Edits to a Minibinder for a Bacterial Family 2 Glycosyltransferase

The target was a bacterial glycosyltransferase family 2 protein, with the sequence: MKLSVIIPVYNEKSTISEVIEKVREVPIDKEIIVVDDGSTDGTGDILDKHADDPIITVHKSMVNFGKGAAVRIGFEYATGDAVIIQDADLELDPNEYPQLLEPIERGEADVVYGSRFKNLKQKVKLINLLANKFLVFLTNILYHAKLTDMETAYKVFRIDVVKSIKLNSMGFEFEPEVTARVLRAGFKIVEVPITYHPRTVEEGKKIGWKDGFRAISILFKYRFRG

The starting design was an 84-residue minibinder: MSEFEELIRRLEEFLEQLREKAEETESEELEEYTEDYERGYREFLEALEEYGSRFSPEVWEFLSYFISSFLEHLKSELEDLEAQ

Predicted structure:
Amino acid sequence: MKLSVIIPVYNEKSTISEVIEKVREVPIDKEIIVVDDGSTDGTGDILDKHADDPIITVHKSMVNFGKGAAVRIGFEYATGDAVIIQDADLELDPNEYPQLLEPIERGEADVVYGSRFKNLKQKVKLINLLANKFLVFLTNILYHAKLTDMETAYKVFRIDVVKSIKLNSMGFEFEPEVTARVLRAGFKIVEVPITYHPRTVEEGKKIGWKDGFRAISILFKYRFRG
Amino acid sequence: MSEFEELIRRLEEFLEQLREKAEETESEELEEYTEDYERGYREFLEALEEYGSRFSPEVWEFLSYFISSFLEHLKSELEDLEAQ
Repeated sequence: MKLSVIIPVYNEKSTISEVIEKVREVPIDKEIIVVDDGSTDGTGDILDKHADDPIITVHKSMVNFGKGAAVRIGFEYATGDAVIIQDADLELDPNEYPQLLEPIERGEADVVYGSRFKNLKQKVKLINLLANKFLVFLTNILYHAKLTDMETAYKVFRIDVVKSIKLNSMGFEFEPEVTARVLRAGFKIVEVPITYHPRTVEEGKKIGWKDGFRAISILFKYRFRG
Repeated sequence: MSEFEELIRRLEEFLEQLREKAEETESEELEEYTEDYERGYREFLEALEEYGSRFSPEVWEFLSYFISSFLEHLKSELEDLEAQ
């Protein structure tokens, strides 16, 4: 089984090389597809250093269109049997790829989410994740699912799942859209516990609330449209 | 439905206060933050109008809890901004 690793990146020159190296070192058959979403900080120059690597493909967009757009471009480049989204940071560990692939390899799942919260032994700052908990709860009610984490970057898809769903989101709304589309199409999502190494930055908790209404609207739209 | 309508009214009031603060400070960051809330809220209202007749009681209860928690978040944000 070959894994296509999609790395959407925007202005991450300080981390992108280390992310690529860690992914490259994982002992699985893979290709790496880096989608530079219009970076302006020198990320593109760093990516040029990888142009001769036969397992790395780099796509550079002319302007920033958003993470959803970058991921969709990565899906078009993918040639593997399965696809994973890897953010251009190190909060999640690529060495977890083999265990994330296992349910797909065994035919037990169409899609695998790496859950930061499935294993309750990890301590989490609860107040900062309340908006995410609301979104997961609503998704489970609307789509009759049993998810614990849908905002995880570590989403693994069989390639035919990716080819069968139509994604429209350009930015952040990609996350609720992809889950809604997968569940509505009847695909089976399995969660695998993953280790989570959060940065100590507090800015994301306030931004998460501003996006909550839009995410809820997307979940309703795809549940009831038609 | 008067309870849910009151939650919506309070939410609109807090969003207007956030808009006023963004204009007072002329902060580009707070302006973008406020615009994102306003856009998300408008899309949310459109979804309620289009799909609300199909919501189960459990979905309506969820929305009430979410909006109540969101109001507490906004109140905390405005208090922090006023303390500056």

The binder laid its second and third helices across a largely helical patch of the target. Binder F44, F62, F66 and F70 covered a hydrophobic surface that included target F134, L138, W209, F213 and I216, while binder Y51 and F55 met target F220 and F224. Along one edge, binder D36 and E43 formed salt bridges with target K210 and R214, respectively.

All structures were computed, as was every judgment that an edit raised, lowered or preserved binding; nothing was measured. Each mutant was made from the best design so far, called the reference, and compared with it.

(1) The mutant with L45K, A47V and R54E was predicted to bind far less avidly than the reference. All three edits lay in helix 2. L45 had made no steady target contact, A47 had rested against target S217, and R54 had touched target F224 and hydrogen-bonded to its backbone. The mutant could not be placed reliably on the target. A crowded valine, a lost hydrogen bond or a destabilizing lysine might each have contributed, and the edits were dropped.

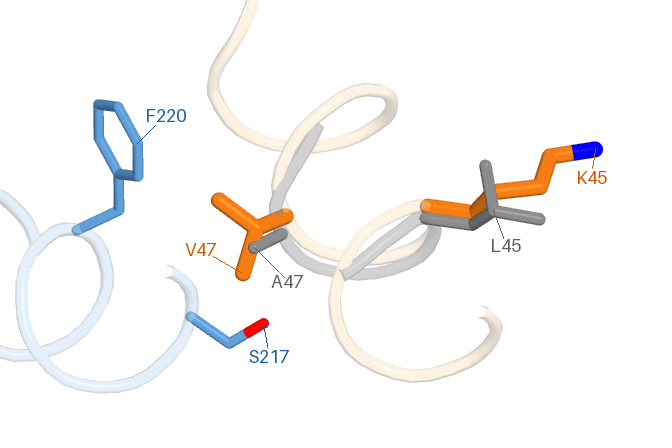
Binder edits A47V and L45K are shown with target S217 and F220, with old side chains in gray, new ones in orange and target residues in blue. Throughout, dashed lines are the polar contacts of just the one model drawn; a bond that most other predictions lack is treated as absent in the text.

(2) Were the binder to take on E58R, the expected result would be essentially no change in binding. The glutamate, in helix 3, had no lasting contact with the target, whereas arginine reached target I141. Laying a flexible, charged side chain against this hydrophobic residue apparently brought little net benefit. The reference kept E58.

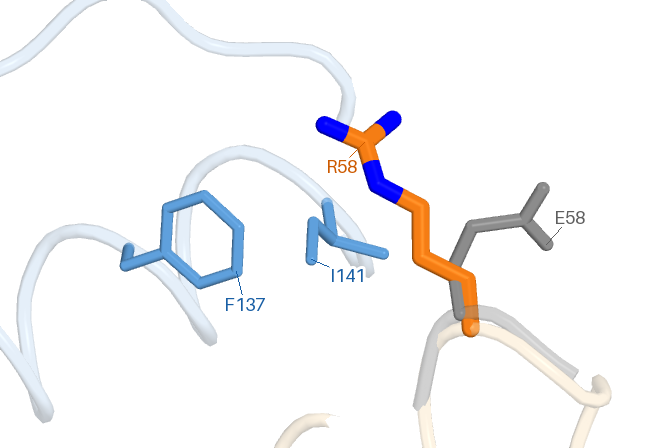
Binder edit E58R is shown with target F137 and I141.

(3) F70V was marked as a predicted gain in affinity. Like the phenylalanine it replaced in helix 3, valine contacted target W209 and F213. New contacts appeared nearby, with binder Y37 and I67 reaching F213 and binder S69 reaching W209. The smaller side chain may have let its neighbors settle closer to the target's rings. This mutant became the reference.

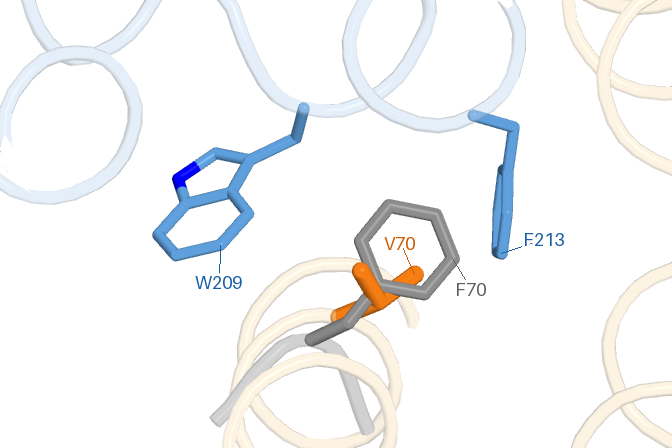
Binder edit F70V is shown with target W209 and F213.

(4) When the Y37W mutant was examined, the computed result was a gain in binding over the reference. Both tyrosine and tryptophan at this helix 2 position lay against target W209, K210 and F213. Since the partners were unchanged, the broader indole ring probably covered the aromatic side chains and the aliphatic stem of the lysine more fully. W37 was carried forward alongside V70.

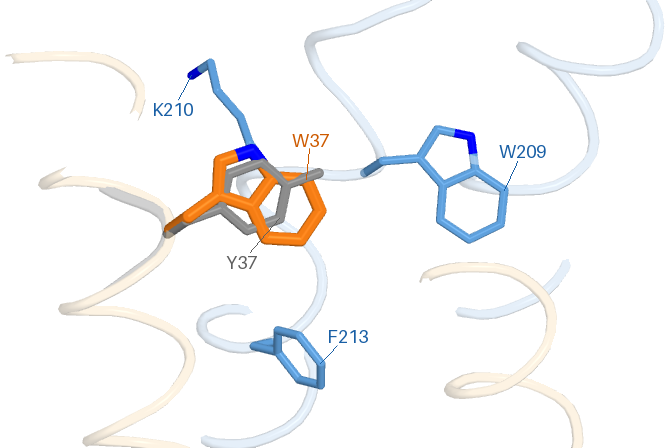
Binder edit Y37W is shown with target W209, K210 and F213.

(5) For the H73Q mutant, binding was expected to be weaker than that of the reference. Histidine, in helix 3, had rested on target W209, and glutamine did too. The difference may have been in the quality of the contact, since a rigid imidazole can fit against an indole better than a flexible amide does. H73 was retained.

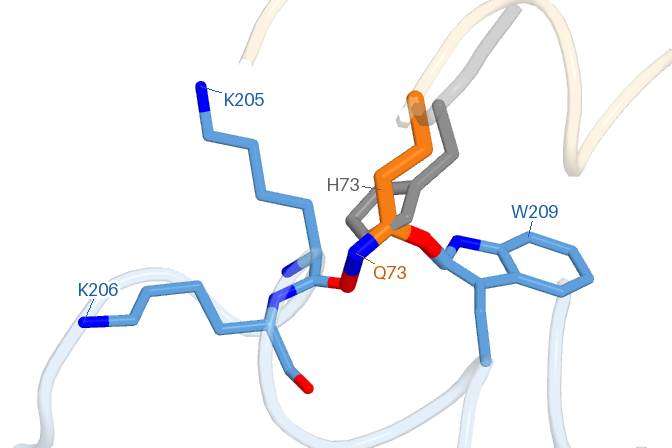
Binder edit H73Q is shown with target K205, K206 and W209.

(6) The binder with Y41H was predicted to bind far less avidly than the reference. Tyrosine and histidine alike only grazed target F213 from helix 2, so the contacts did not explain the loss. The larger tyrosine may have supported the binder's own packing beneath the interface. The edit was discarded.

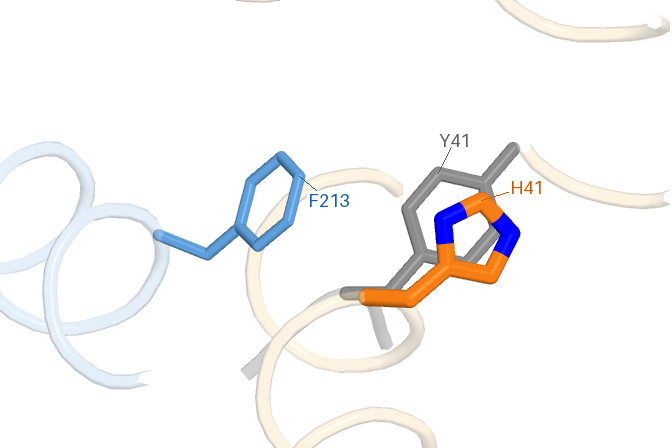
Binder edit Y41H is shown with target F213.

(7) Adopting R39E, E72A and H73Q together was expected to bring a loss of binding. In helix 2, R39E replaced a like-charge encounter with target R214 by a salt bridge. Position 72, in helix 3, had no steady target contact before or after, and Q73 still met target W209. Binder Y33 lost its contact with target K210. Because H73Q had been unfavorable alone, the new salt bridge could not be judged separately, although it did not rescue the combination. None of the edits was kept.

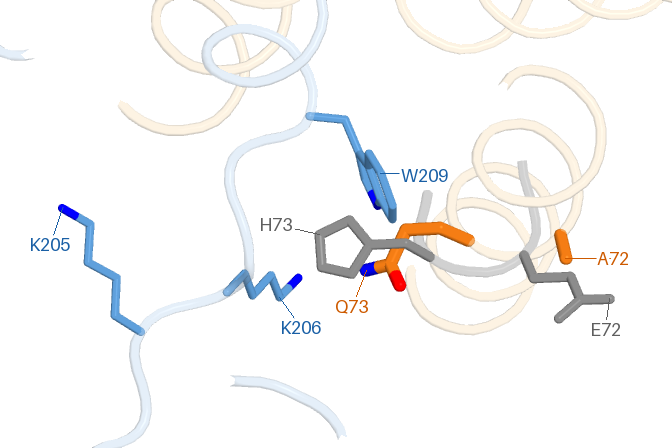
Binder edits H73Q and E72A are shown with target K205, K206 and W209.

(8) The combination of A47M, F55Y and F66M registered as a large predicted loss of affinity. A47 had sat against target S217, and F55, in the loop between helices 2 and 3, against target F220 and F224. F66, in helix 3, had nestled among target F134, W209, G212, F213 and I216. No dependable bound arrangement emerged for the mutant. Added bulk at 47, a hydroxyl at 55 and the missing ring at 66 were all plausible causes, which this mutant could not distinguish. The reference stood.

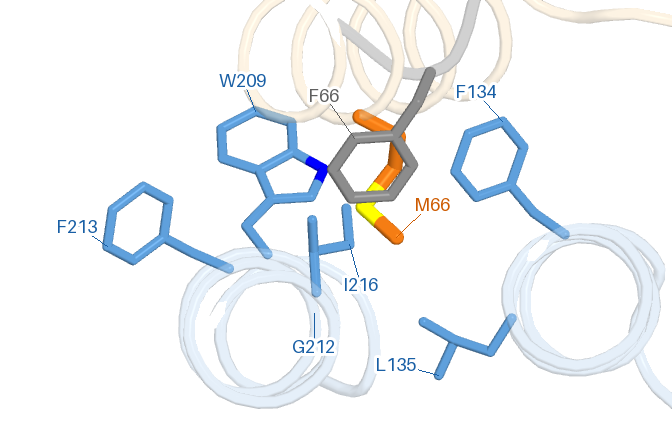
Binder edit F66M is shown with target F134, L135, W209, G212, F213 and I216.

(9) For the mutant carrying L11F, F55I and H73A, the calculation gave a large loss of binding relative to the reference. F11, in helix 1, kept the leucine's contact with target F213, and I55 still met target F220 and F224. A73 touched target I127 as well as W209. Elsewhere, binder L63 gained a contact with target I216 while binder F62 lost one, and the backbone of binder F44 lost its hydrogen bond to target S217. These shifts suggested a less favorable seating, though no single edit could be blamed. All three were rejected.

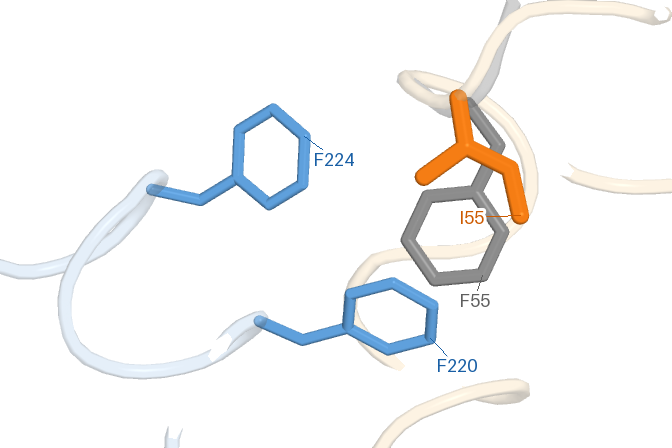
Binder edit F55I is shown with target F220 and F224.

(10) With F66M alone, binding was expected to be far weaker than that of the reference. The phenylalanine had bridged target F134 and the helix bearing W209, G212, F213 and I216; with methionine, the model found no convincing way to seat the binder. Methionine is also hydrophobic, so the site seemed to need the shape and rigidity of a ring. This edit could by itself have accounted for the outcome of mutant 8. F66 stayed.

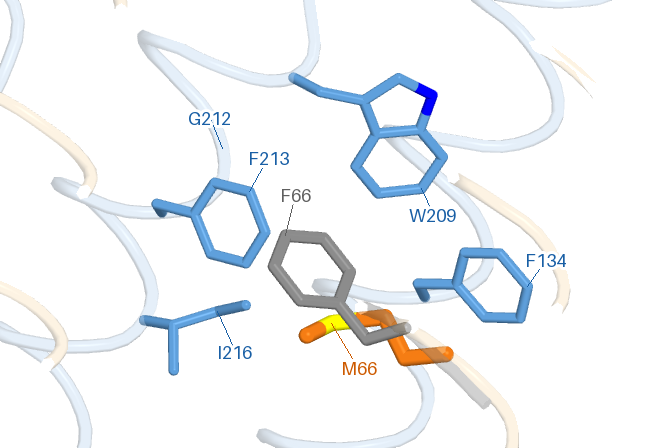
Binder edit F66M is shown with target F134, W209, G212, F213 and I216.

(11) The binder with L11I, F62I and F66I was predicted to bind far less avidly than the reference. L11 had touched target F213, and F62, one turn from F66 in helix 3, had covered target F134, F137, L138 and I216. The mutant's position on the target was unresolved. Replacing both rings with shorter, branched side chains probably left the central surface poorly filled, although the individual effects were not separated. The edits were set aside.

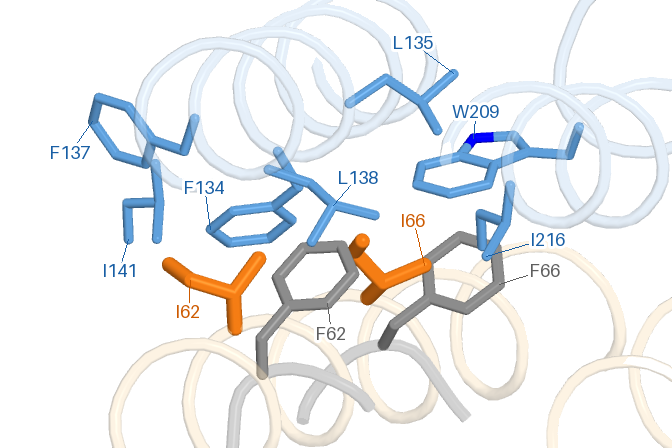
Binder edits F66I and F62I are shown with target F134, L135, F137, L138, I141, W209 and I216.

(12) Were the binder to acquire D36I, W37S and F62Y, the predicted result would be a large loss of binding. The edits removed the aspartate that paired with target K210, took away the indole lying against target W209, K210 and F213, and added a hydroxyl to the ring facing target F134, F137 and L138. No trustworthy complex was obtained. Serine was a likely liability, given the benefit of Y37W, but it was not tested alone. The reference was unchanged.

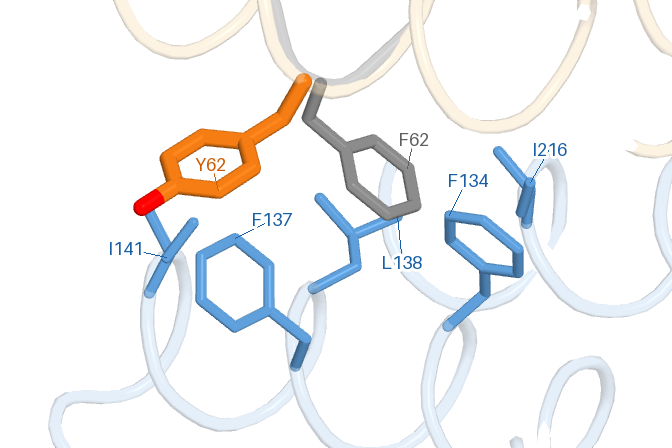
Binder edit F62Y, with the mutant laid onto the earlier design's pose, is shown with target F134, F137, L138, I141 and I216.

(13) H73L was marked as a predicted loss of affinity. Leucine preserved the histidine's contact with target W209 and also reached target I127, yet the extra hydrophobic contact did not pay. With both a polar and a nonpolar replacement now unfavorable, the simplest inference was that the histidine ring itself suited W209. H73 again remained.

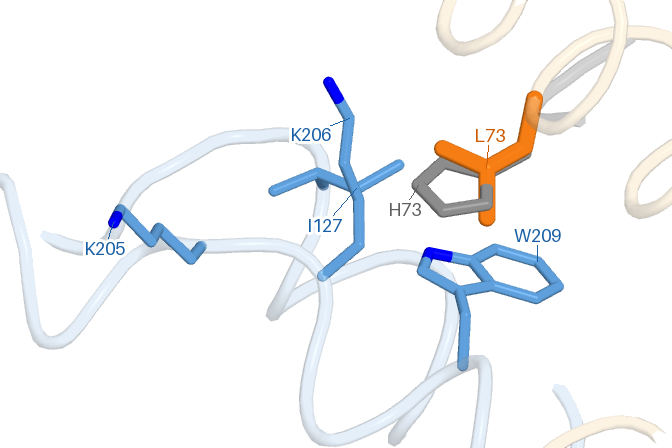
Binder edit H73L is shown with target I127, K205, K206 and W209.

(14) When W37D, F66V and S69Y were assessed together, computed binding fell far below that of the reference. Each original residue had touched target W209, and F66 and S69 had also met target F134 from helix 3. The mutant could not be docked with any certainty. It put a charge in place of one ring, a small aliphatic group in place of another, and a bulky ring where serine had fitted. Any of these could have disrupted the packing, and none was adopted.

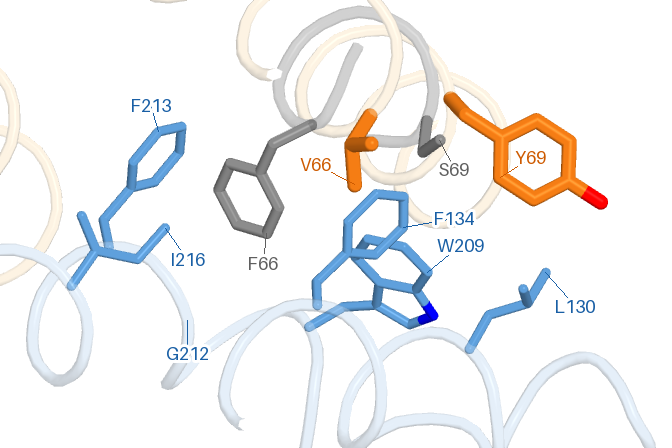
Binder edits F66V and S69Y, with the mutant laid onto the earlier design's pose, are shown with target L130, F134, W209, G212, F213 and I216.

(15) For the G40P mutant, binding was expected to be about on par with that of the reference. Glycine had only brushed target F213 and R214. Proline made contact with target K210, while binder Y33 lost its own contact with that lysine. Proline usually strains a helix, but any such cost to helix 2 was apparently small or offset. G40 was kept.

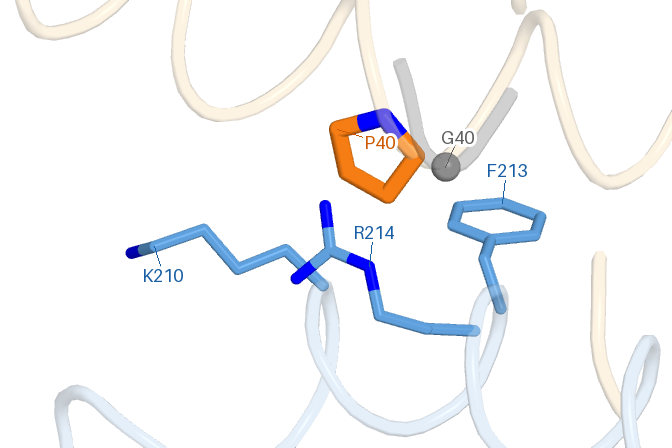
Binder edit G40P is shown with target K210, F213 and R214.

(16) The binder with D36W, E43I and E58I was predicted to bind more avidly than the reference. In helix 2, W36 gave up the salt bridge to target K210 but lay against K210 and R214 and hydrogen-bonded to target D211. I43 exchanged the salt bridge to R214 for nonpolar contact, and the hydrogen bonds from the binder backbone at 43 and 44 to target S217 were lost. In helix 3, I58 settled against target I141, which the glutamate had scarcely reached. Covering the aliphatic stems of lysine and arginine may have been worth more than solvent-exposed ion pairs, but the credit belonged to the set. All three edits entered the reference.

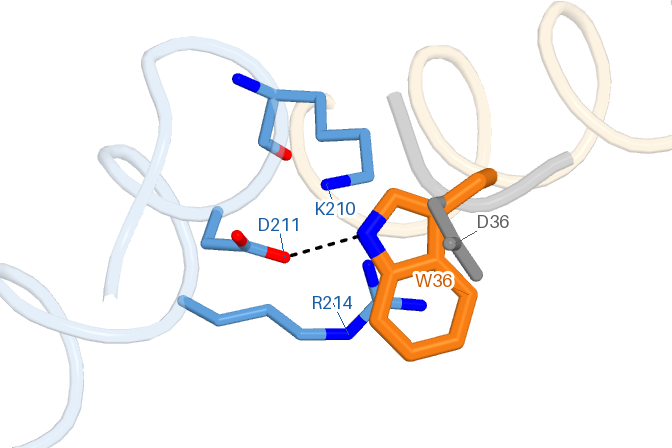
Binder edit D36W is shown with target K210, D211 and R214.

(17) Introducing F66Y was expected to leave binding about the same. Tyrosine kept the phenylalanine's contacts with target F134, W209, G212, F213 and I216, although binder V70 lost touch with F213. In contrast to the methionine result, this supported the inference that the site needed an aromatic ring and could accommodate a hydroxyl. The reference retained F66.

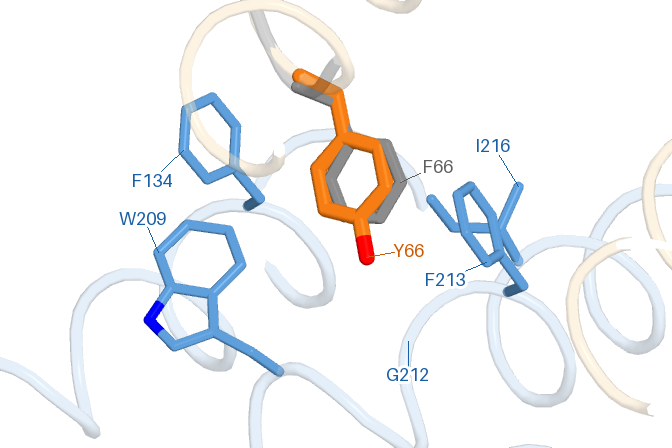
Binder edit F66Y is shown with target F134, W209, G212, F213 and I216.

The best design overall was mutant 16, which carried D36W, Y37W, E43I, E58I and F70V. It was predicted to bind far better than the starting design, and its interface was modelled with confidence.

Its sequence was: MSEFEELIRRLEEFLEQLREKAEETESEELEEYTEWWERGYRIFLEALEEYGSRFSPIVWEFLSYFISSVLEHLKSELEDLEAQ

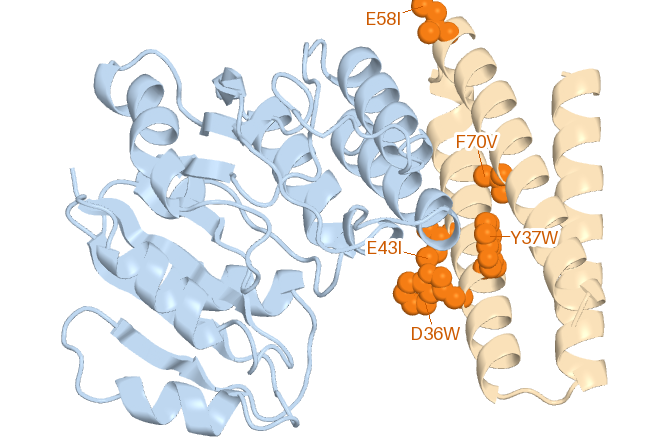
The whole final complex is shown with the target in pale blue, the binder in pale orange and the side chains that differ from the start as orange spheres.

For this target, the predictions favored a hydrophobic, ring-rich binder face. At its center, binder position 66 needed phenylalanine or tyrosine between target F134 and F213. Around target W209, the preferred binder residues were tryptophan at 37, the smaller valine at 70 and histidine at 73. Tyrosine was favored over histidine at 41, despite its slight contact. Binder F62 covered target F134, F137 and L138, and binder Y51 and F55 covered target F220 and F224, although none of these was varied alone. At the edges, binder W36, I43 and I58 were favored as a group over the original acidic residues, packing against target K210, R214 and I141. The predictions argued against removing the ring at 66, replacing H73 with glutamine or leucine, and assuming that an added contact or salt bridge must improve binding.